Mutating a nanobody against mitomycin resistance protein

A tryptophan, side by side with a second one in a helix, was the landmark of this site on mitomycin resistance protein from Actinomycetes. The binder was a nanobody, with recognition loops CDR1, CDR2 and CDR3. All structures and binding effects here came from computation rather than measurement.

Target sequence: MSSELSELANVGPAVAAYFDRIGVTAIAQLRGQDPVELYERMSAAHGRRLDPCLLDTVMSAVDQAEGKPARPWWHYTPDRKRLLAGTRP

Starting nanobody: QVQLVESGGGSVQAGGSLRLSCAASGSISDLYAVGWFRQAPGKEREGVAALNLVLESRYYANSVKGRFTVSLDNAKNTVYLQMNSLKPEDTALYYCAAMAPSDGYDSPGSDWDYWGQGTQVTVSA

In silico complex, binder last:
């Protein structure tokens, strides 16, 4: 069964599986969510900190769910680096 | 370090096809992403198509969706851009680019660490 989330740009089967592990399977569930919190829940469910670049895709997914333009994942990289500054393992 | 060398550019009539190749000197399997950018005269460089090798996803600019396909041949260590139904507005210098894996924190600079020299594509009306 393909995920509804795979309809979003930048979201393929691997990213959809990370969302599924935290109970996110519908686009409506992304509206109003904090991408950093979603990424941290994904990491907790995975059992270790996931590649920080995944956060770029999570930010894109939330923006798209809120009706903003689909942009390439690397559009979000400067924001991700800023948001994760000081959380270095 | 990875060095990228593009080939396959040239002149073609509108409606035609070209396939660009990007040969890498290092292992492509160690990269985070690979992709293609283009720059037309007087315009900013734009991302055209990319493969995210870690997240197993693809990106295509809206202007090329359904016409362009990015792919990877690991055995040949080569990234391809298949360009079909070419239009005059596709005329540009096309660059292959790659992202190295990183810790994703405090690193300065560009998301895309490695760049080729570019190959020209010219589409006549």
């Amino acid at each position: 069964m393909s995920s509804e989330l795979s309809e979003l740009a930048n979201v393929g089967p691997a990213v959809a599986a990370y969302f599924d592990r935290i109970g996110v399977t519908a686009i409506a569930q992304l509206r109003g969510q904090d991408p950093v919190e979603l990424y941290e829940r994904m990491s907790a469910a995975h059992g270790r900190r996931l590649d920080p670049c995944l956060l770029d895709t999570v930010m894109s997914a939330v923006d798209q769910a809120e009706g903003k333009p689909a942009r390439p994942w690397w559009h979000y990289t400067p924001d991700r680096k800023r948001l994760l500054a000081g959380t270095r393992p | 370090q990875v060095q990228l060398v593009e080939s396959g550019g040239g002149s073609v009539q509108a409606g035609g096809s070209l396939r660009l190749s990007c040969a890498a000197s290092g292992s492509i399997s160690d990269l985070y992403a690979v992709g293609w950018f283009r720059q037309a005269p007087g315009k900013e460089r734009e991302g055209v198509a990319a493969l995210n090798l870690v997240l197993e996803s693809r990106y295509y600019a809206n202007s090329v969706k359904g016409r362009f396909t990015v792919s990877l041949d690991n055995a040949k260590n080569t990234v391809y851009l298949q360009m079909n139904s070419l239009k005059p507005e596709d005329t540009a210098l096309y660059y292959c680019a790659a992202m190295a894996p990183s810790d994703g924190y405090d690193s300065p600079g560009s998301d895309w660490d490695y760049w080729g020299q570019g190959t020209q594509v010219t589409v006549s009306a």

Numbering ran sequentially along each chain, not by an antibody scheme. At the start, the target's Trp73 and Trp74 lay among binder residues Ala33, Phe37, Ala50, Asn52, Tyr59, Met99 and Trp112, while CDR3 reached the target's basic Arg49, Arg80, Lys81 and Arg88. Every mutation was made in the binder, and each variant was compared with its parent, the best design so far.

1. The first variant changed Tyr32 to Trp and Tyr59 to Asn. Tyr32, in CDR1, had rested on target Cys53, and Tyr59, in CDR2, on target Pro72, Trp73 and Trp74. For this pair, the predicted binding verdict was strongly unfavorable, and the parent stayed. No reliable pose emerged. Losing the ring against the tryptophans was a plausible cause, though added bulk at 32 could also have mattered.

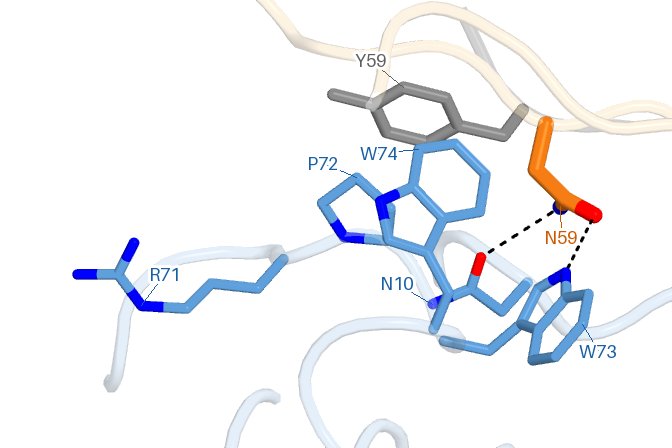
Tyr59 to Asn, with the old side chain gray, the new one orange, and target residues including Pro72, Trp73 and Trp74 blue. Only one of the repeated predictions is pictured each time, with dashes for its possible hydrogen bonds; the description keeps to bonds found in a majority of the models.

2. Ser57 to Ala came with Tyr59 to Arg, both in CDR2. The serine had grazed target Asn10 and Gly12, and the tyrosine had covered the tryptophan pair. With these mutations, affinity was expected to fall sharply, and neither was kept. The binder could not be placed with confidence; perhaps a flexible, charged arginine was a poor substitute for an aromatic ring.

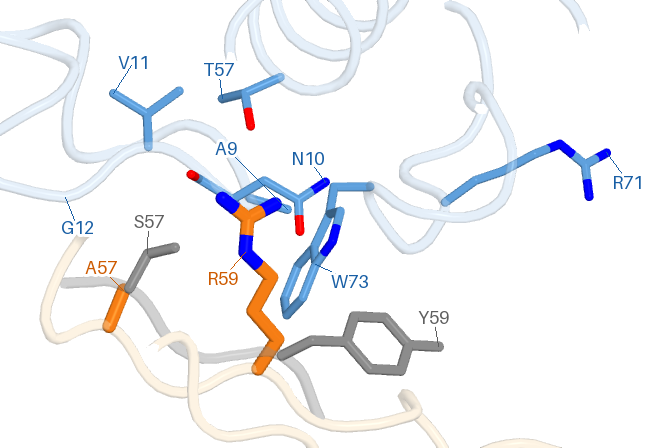
Tyr59 to Arg and Ser57 to Ala, laid onto the parent's pose, near target Asn10, Gly12, Arg71 and Trp73.

3. Asp106 to Val removed a CDR3 carboxylate that had formed a salt bridge with target Arg88. The variant was predicted to bind about as strongly as the parent, which was retained. Valine only brushed target Lys81 and Arg88, but binder Asp111 gained a salt bridge with target Arg80, possibly offsetting the loss.

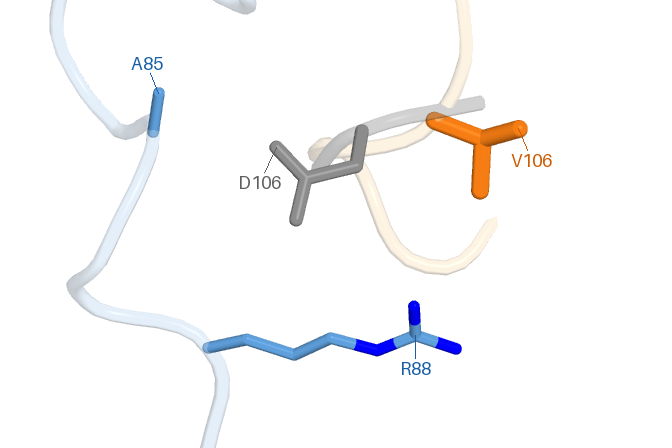
Asp106 to Val beside target Ala85 and Arg88.

4. Ala33 to Ile was paired with Ser107 to Val. Ala33, in CDR1, had sat against target Trp73, and the backbone of Ser107, in CDR3, had hydrogen-bonded to target Lys81. The computed verdict was heavily unfavorable, and both were dropped. There was no trustworthy pose to inspect, but the larger, branched isoleucine may have crowded the tryptophan.

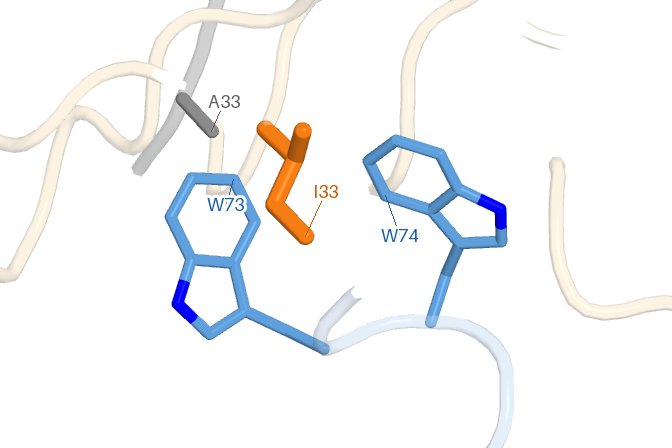
Ala33 to Ile beside target Trp73 and Trp74.

5. Glu56 to Arg, in CDR2, accompanied Pro108 to Gly, in CDR3. The glutamate had lightly touched target Pro13 and Ala14, and the proline target Lys81. Affinity was expected to increase, and this variant became the parent. Arg56 remained peripheral, while Gly108 took over from binder Ser107 the backbone hydrogen bond to target Lys81. Freeing the loop from proline's ring may have helped, although neither mutation was tested alone.

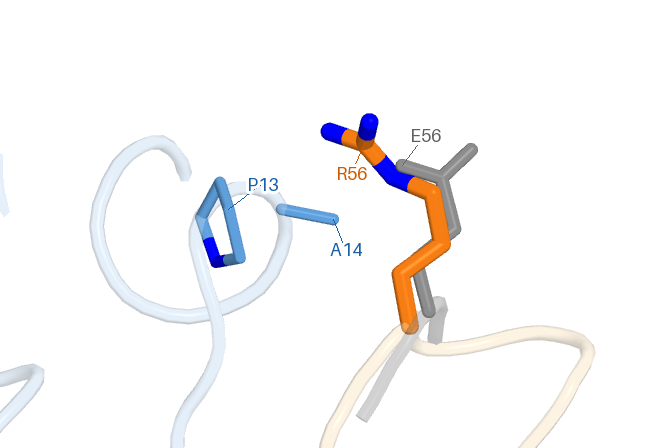
Glu56 to Arg near target Pro13 and Ala14.

6. Tyr59 to Asp was combined with Tyr105 to Trp. Tyr59 had lain along target Arg71 through Trp74, and Tyr105, in CDR3, against target Pro52, Thr87, Arg88 and Pro89. The variant was modelled as binding far less strongly than the parent and was discarded. Its pose was uncertain. A carboxylate is costly to strip of water, so aspartate probably suited the tryptophan surface poorly, whatever Trp105 contributed.

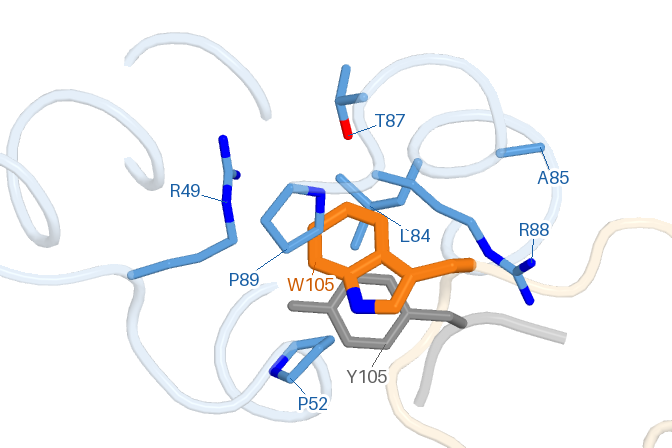
Tyr105 to Trp among target Arg49, Pro52, Thr87, Arg88 and Pro89.

7. This variant changed Ala50 to Ser and Gly108 to Asn. Ala50, in CDR2, had nestled against both target tryptophans, and the Gly108 backbone had bonded to target Lys81. The predicted verdict was strongly unfavorable, leaving the parent in place. No dependable pose was found. A hydroxyl in a nonpolar contact, or reduced loop freedom, could have been responsible.

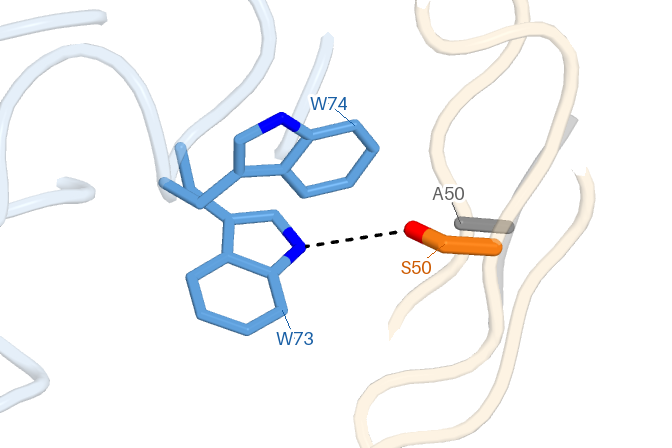
Ala50 to Ser beside target Trp73 and Trp74.

8. Ser102 to Asn altered a CDR3 residue with no lasting target contact. Affinity was expected to stay put, and the mutation was not adopted. Asparagine skimmed target Cys53 and Arg80, while binder Gly108 lost its bond to target Lys81 and binder Asp111 left target Thr77. Those contacts were apparently not decisive.

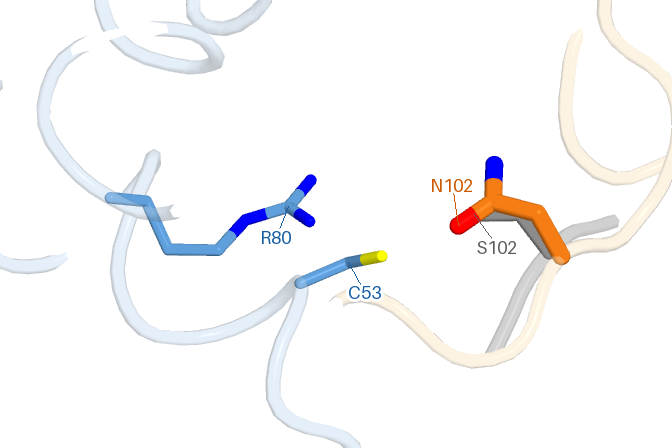
Ser102 to Asn near target Cys53 and Arg80.

9. Tyr32 to Arg replaced the CDR1 ring that had leaned on target Cys53. The variant was predicted to bind more strongly than the parent and succeeded it. Arginine made no stable contact, but the pose shifted: binder Val54 settled on target Asp51 and Cys53, and binder Leu55 also reached that cysteine. CDR3 gave up contacts with target Pro52, Arg80 and Arg88. The benefit seemed indirect, perhaps from closer CDR2 packing.

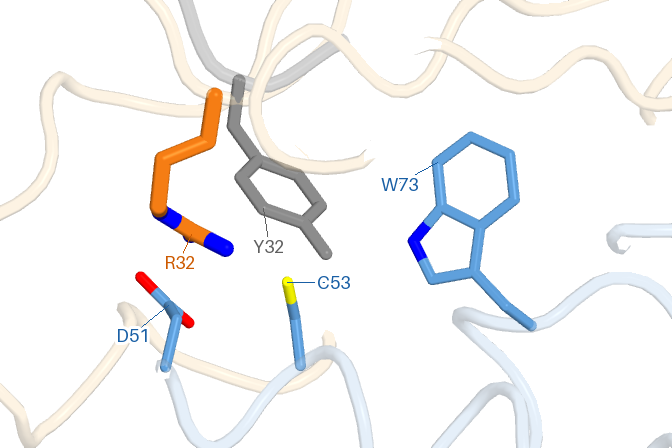
Tyr32 to Arg with target Asp51, Cys53 and Trp73.

10. Tyr59 to Pro came with Ser102 to Arg. The tyrosine had spanned target Arg71 through Trp74, whereas the serine had no regular partner. The computed binding verdict was very unfavorable, and the parent stood. Proline still met target Pro72 and both tryptophans, and Arg102 found no steady partner. However, the pose moved, parting binder framework Phe37 from target Trp74 and breaking the bond from binder Ser57 to target Asn10. Proline may have been too short or rigid to preserve that seating.

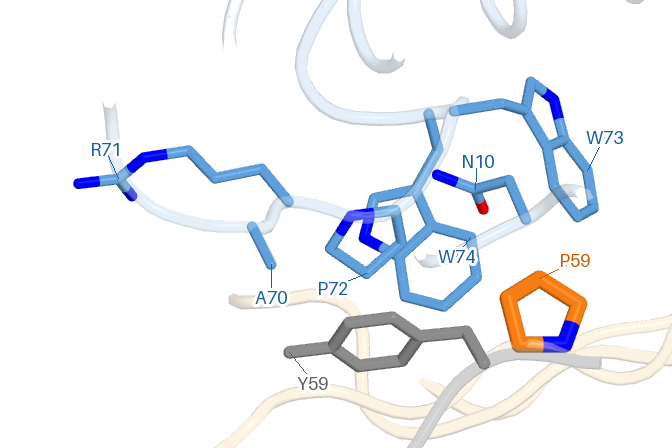
Tyr59 to Pro with target Asn10, Arg71, Pro72, Trp73 and Trp74.

11. Ser107 to Gly and Trp112 to Phe both lay in CDR3. The serine had glanced off target Asp51, Pro52 and Arg80, and Trp112 had pressed on target Trp74. With both changes, affinity was expected to rise, and they were carried forward. Phe112 kept the aromatic contact, and Gly107 touched the target only lightly. Binder Asp106 gained a backbone hydrogen bond to target Arg80 and a salt bridge with Lys81, and binder Arg58 paired backbones with target Asn10, though binder Tyr59 left target Trp74. Smaller side chains may together have eased this fit.

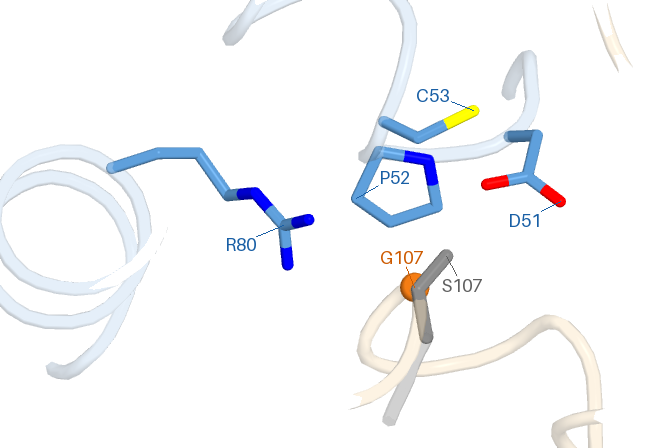
Ser107 to Gly near target Asp51, Pro52, Cys53 and Arg80.

12. Tyr105 to Glu was joined by Ser110 to Ala, also in CDR3. Tyr105 had rested on target Arg88 and Pro89, its backbone bonded to target Arg49; Ser110 had contacted target Trp74 and Thr77. The variant was computed to bind more strongly and became the parent. Glu105 kept the backbone bond and Ala110 the threonine contact. Binder Arg32 gained a salt bridge with target Asp51, and the backbones of binder Gly107 and Gly108 bonded to target Arg80. These bonds, and added negative charge near a basic surface, plausibly explained the gain.

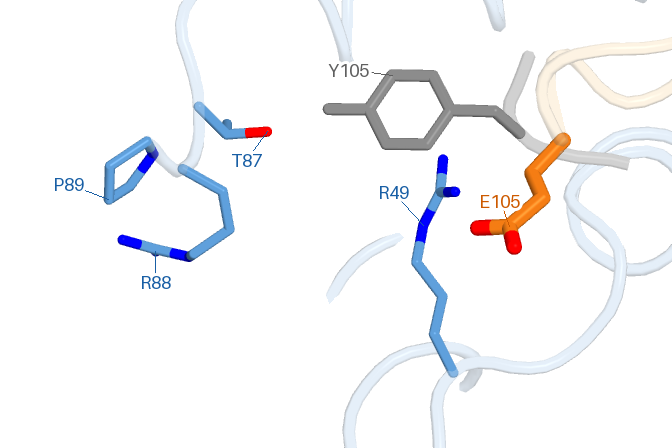
Tyr105 to Glu with target Arg49, Thr87, Arg88 and Pro89.

13. Arg32 to Ile was tried with Ala50 to Val. The arginine had paired with target Asp51, and the alanine had touched both target tryptophans. Here the predicted verdict was strongly unfavorable, and neither was retained. Ile32 only grazed target Asp51 and Trp73, Val50 held just Trp74, and the pose shifted, breaking CDR2's bonds to target Asn10. Lost charge pairing and crowding at 50 were both possible causes.

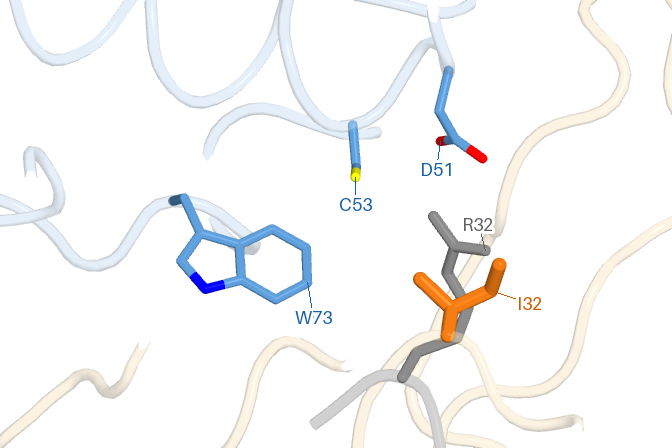
Arg32 to Ile with target Asp51, Cys53 and Trp73.

14. Gly107 to Asp and Ala110 to Asp added acids to CDR3. The glycine backbone had bonded to target Arg80, and the alanine had sat on target Thr77. Affinity was expected to remain about level, so the parent stayed. Both aspartates formed salt bridges with target Lys81, but binder Met99 left target Trp74 and binder Asp106 lost its bond to target Arg80, among other exchanges. Gains and losses seemingly cancelled.

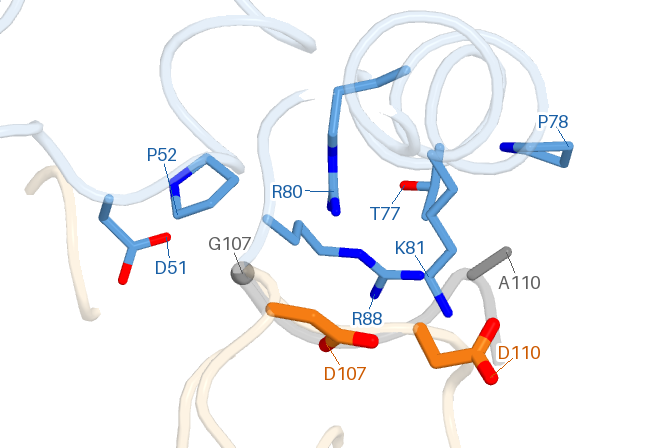
Gly107 to Asp and Ala110 to Asp near target Thr77, Arg80 and Lys81.

15. Gly108 to His accompanied Gly109 to Ala in CDR3. The Gly108 backbone had bonded to target Arg80, while Gly109 had scarcely met target Thr77 and Lys81. The variant was predicted to bind less strongly than the parent and was set aside. Ala109 stayed marginal, and the His108 backbone bonded to target Lys81 instead. Binder Asp106 lost its salt bridge and Gly107 its bond to target Arg80, suggesting that the loop's fit depended on glycine's flexibility.

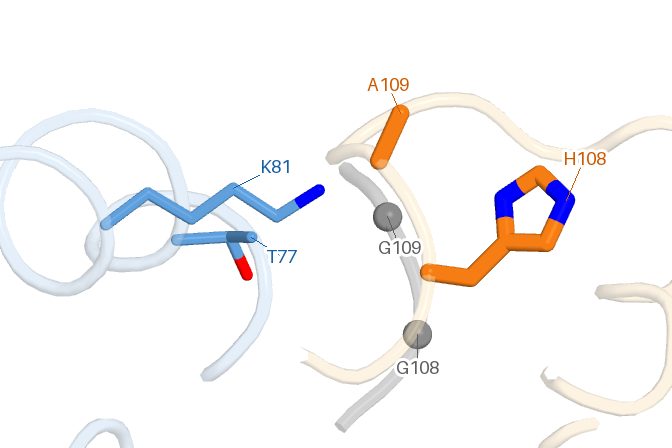
Gly108 to His and Gly109 to Ala beside target Thr77 and Lys81.

16. Arg32 to Asn was combined with Phe112 to Leu. The arginine had formed the salt bridge to target Asp51, and the phenylalanine had lain against target Trp74. For these mutations, the modelled verdict was heavily unfavorable, and the parent remained. Neither new residue held a steady contact, and binder Gly108 lost its bond to target Arg80. Both side chains were probably too short, though their effects could not be separated.

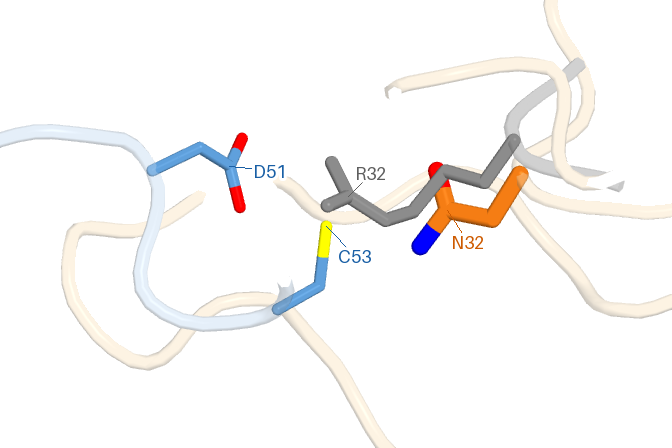
Arg32 to Asn near target Asp51 and Cys53.

17. Ala110 to Trp put a large ring where a methyl group had touched target Thr77. Affinity was expected to decrease, and alanine was kept. Trp110 hydrogen-bonded to target Asp51 and lay against it and Cys53. Despite further new contacts, binder Arg32 lost its salt bridge, binder Val54 left target Cys53, and binder Arg58 lost its bond to target Asn10. The ring appeared to compete for surface already in use.

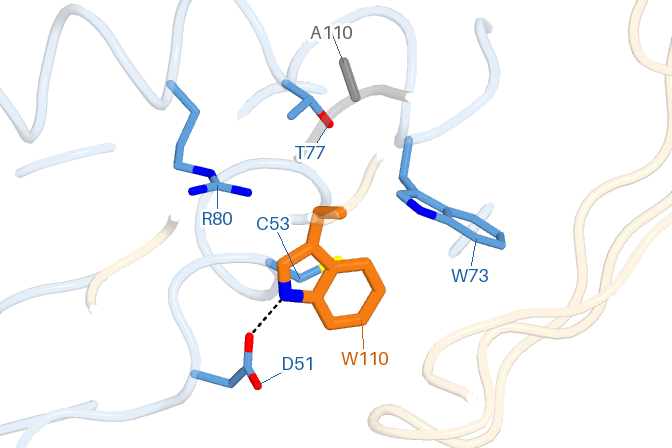
Ala110 to Trp, with the parent laid onto the new pose, near target Asp51, Cys53, Trp73 and Thr77.

18. Leu55 to Val came with Gly109 to Pro. Leu55, in CDR2, had fitted against target Val15, Cys53 and Leu54, and Gly109 had brushed target Thr77 and Lys81. The variant was predicted to bind less strongly than the parent and was not kept. Val55 missed the cysteine, as did binder Val54. Pro109 remained marginal, but binder Gly108 lost its bond to target Arg80. Shorter hydrophobic reach, a stiffer loop, or both could have been the cause.

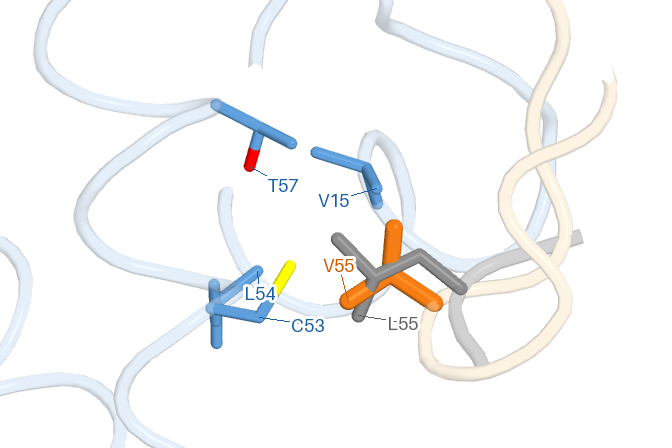
Leu55 to Val with target Val15, Cys53, Leu54 and Thr57.

The best design overall was variant 12, predicted to bind far better than the start, with a confidently modelled interface. It carried Tyr32 to Arg, Glu56 to Arg, Tyr105 to Glu, Ser107 to Gly, Pro108 to Gly, Ser110 to Ala and Trp112 to Phe.

Final nanobody: QVQLVESGGGSVQAGGSLRLSCAASGSISDLRAVGWFRQAPGKEREGVAALNLVLRSRYYANSVKGRFTVSLDNAKNTVYLQMNSLKPEDTALYYCAAMAPSDGEDGGGADFDYWGQGTQVTVSA

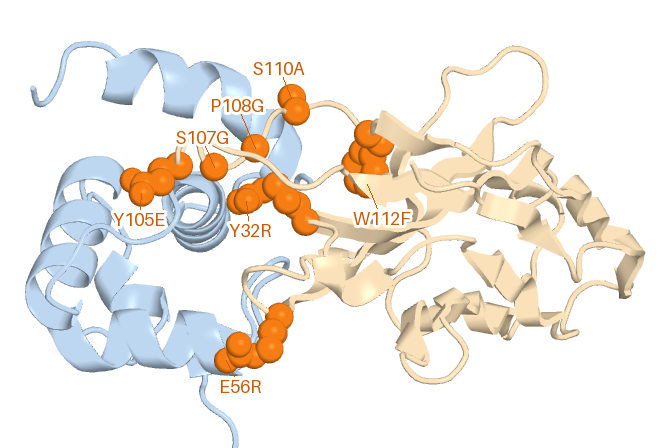
The whole final complex, with the target pale blue, the binder pale orange and side chains that differ from the start as orange spheres.

The predictions favored a close enclosure of target Trp73 and Trp74, with small alanines at binder positions 33 and 50 and aromatic rings at 59 and 112, supported by the unmutated Phe37, Asn52 and Met99. Nearby, they favored binder Arg32 opposite target Asp51, hydrophobic binder Val54 and Leu55 around target Cys53, and hydrogen bonds from binder Ser57 and Arg58 to the backbone of target Asn10. Facing target Arg49, Arg80 and Lys81, the preferred CDR3 was acidic at 105 and 106, glycine-rich from 107 to 109 and small at 110, bonding largely through its backbone.

The changes to avoid were replacing binder Tyr59, enlarging 33 or 50, shortening Arg32, Leu55 or Phe112, stiffening 108 and 109, and placing a large ring at 110. Most of these warnings came from paired mutations, so individual blame remained an inference. Extra salt bridges brought no predicted gain when they came at the expense of existing contacts.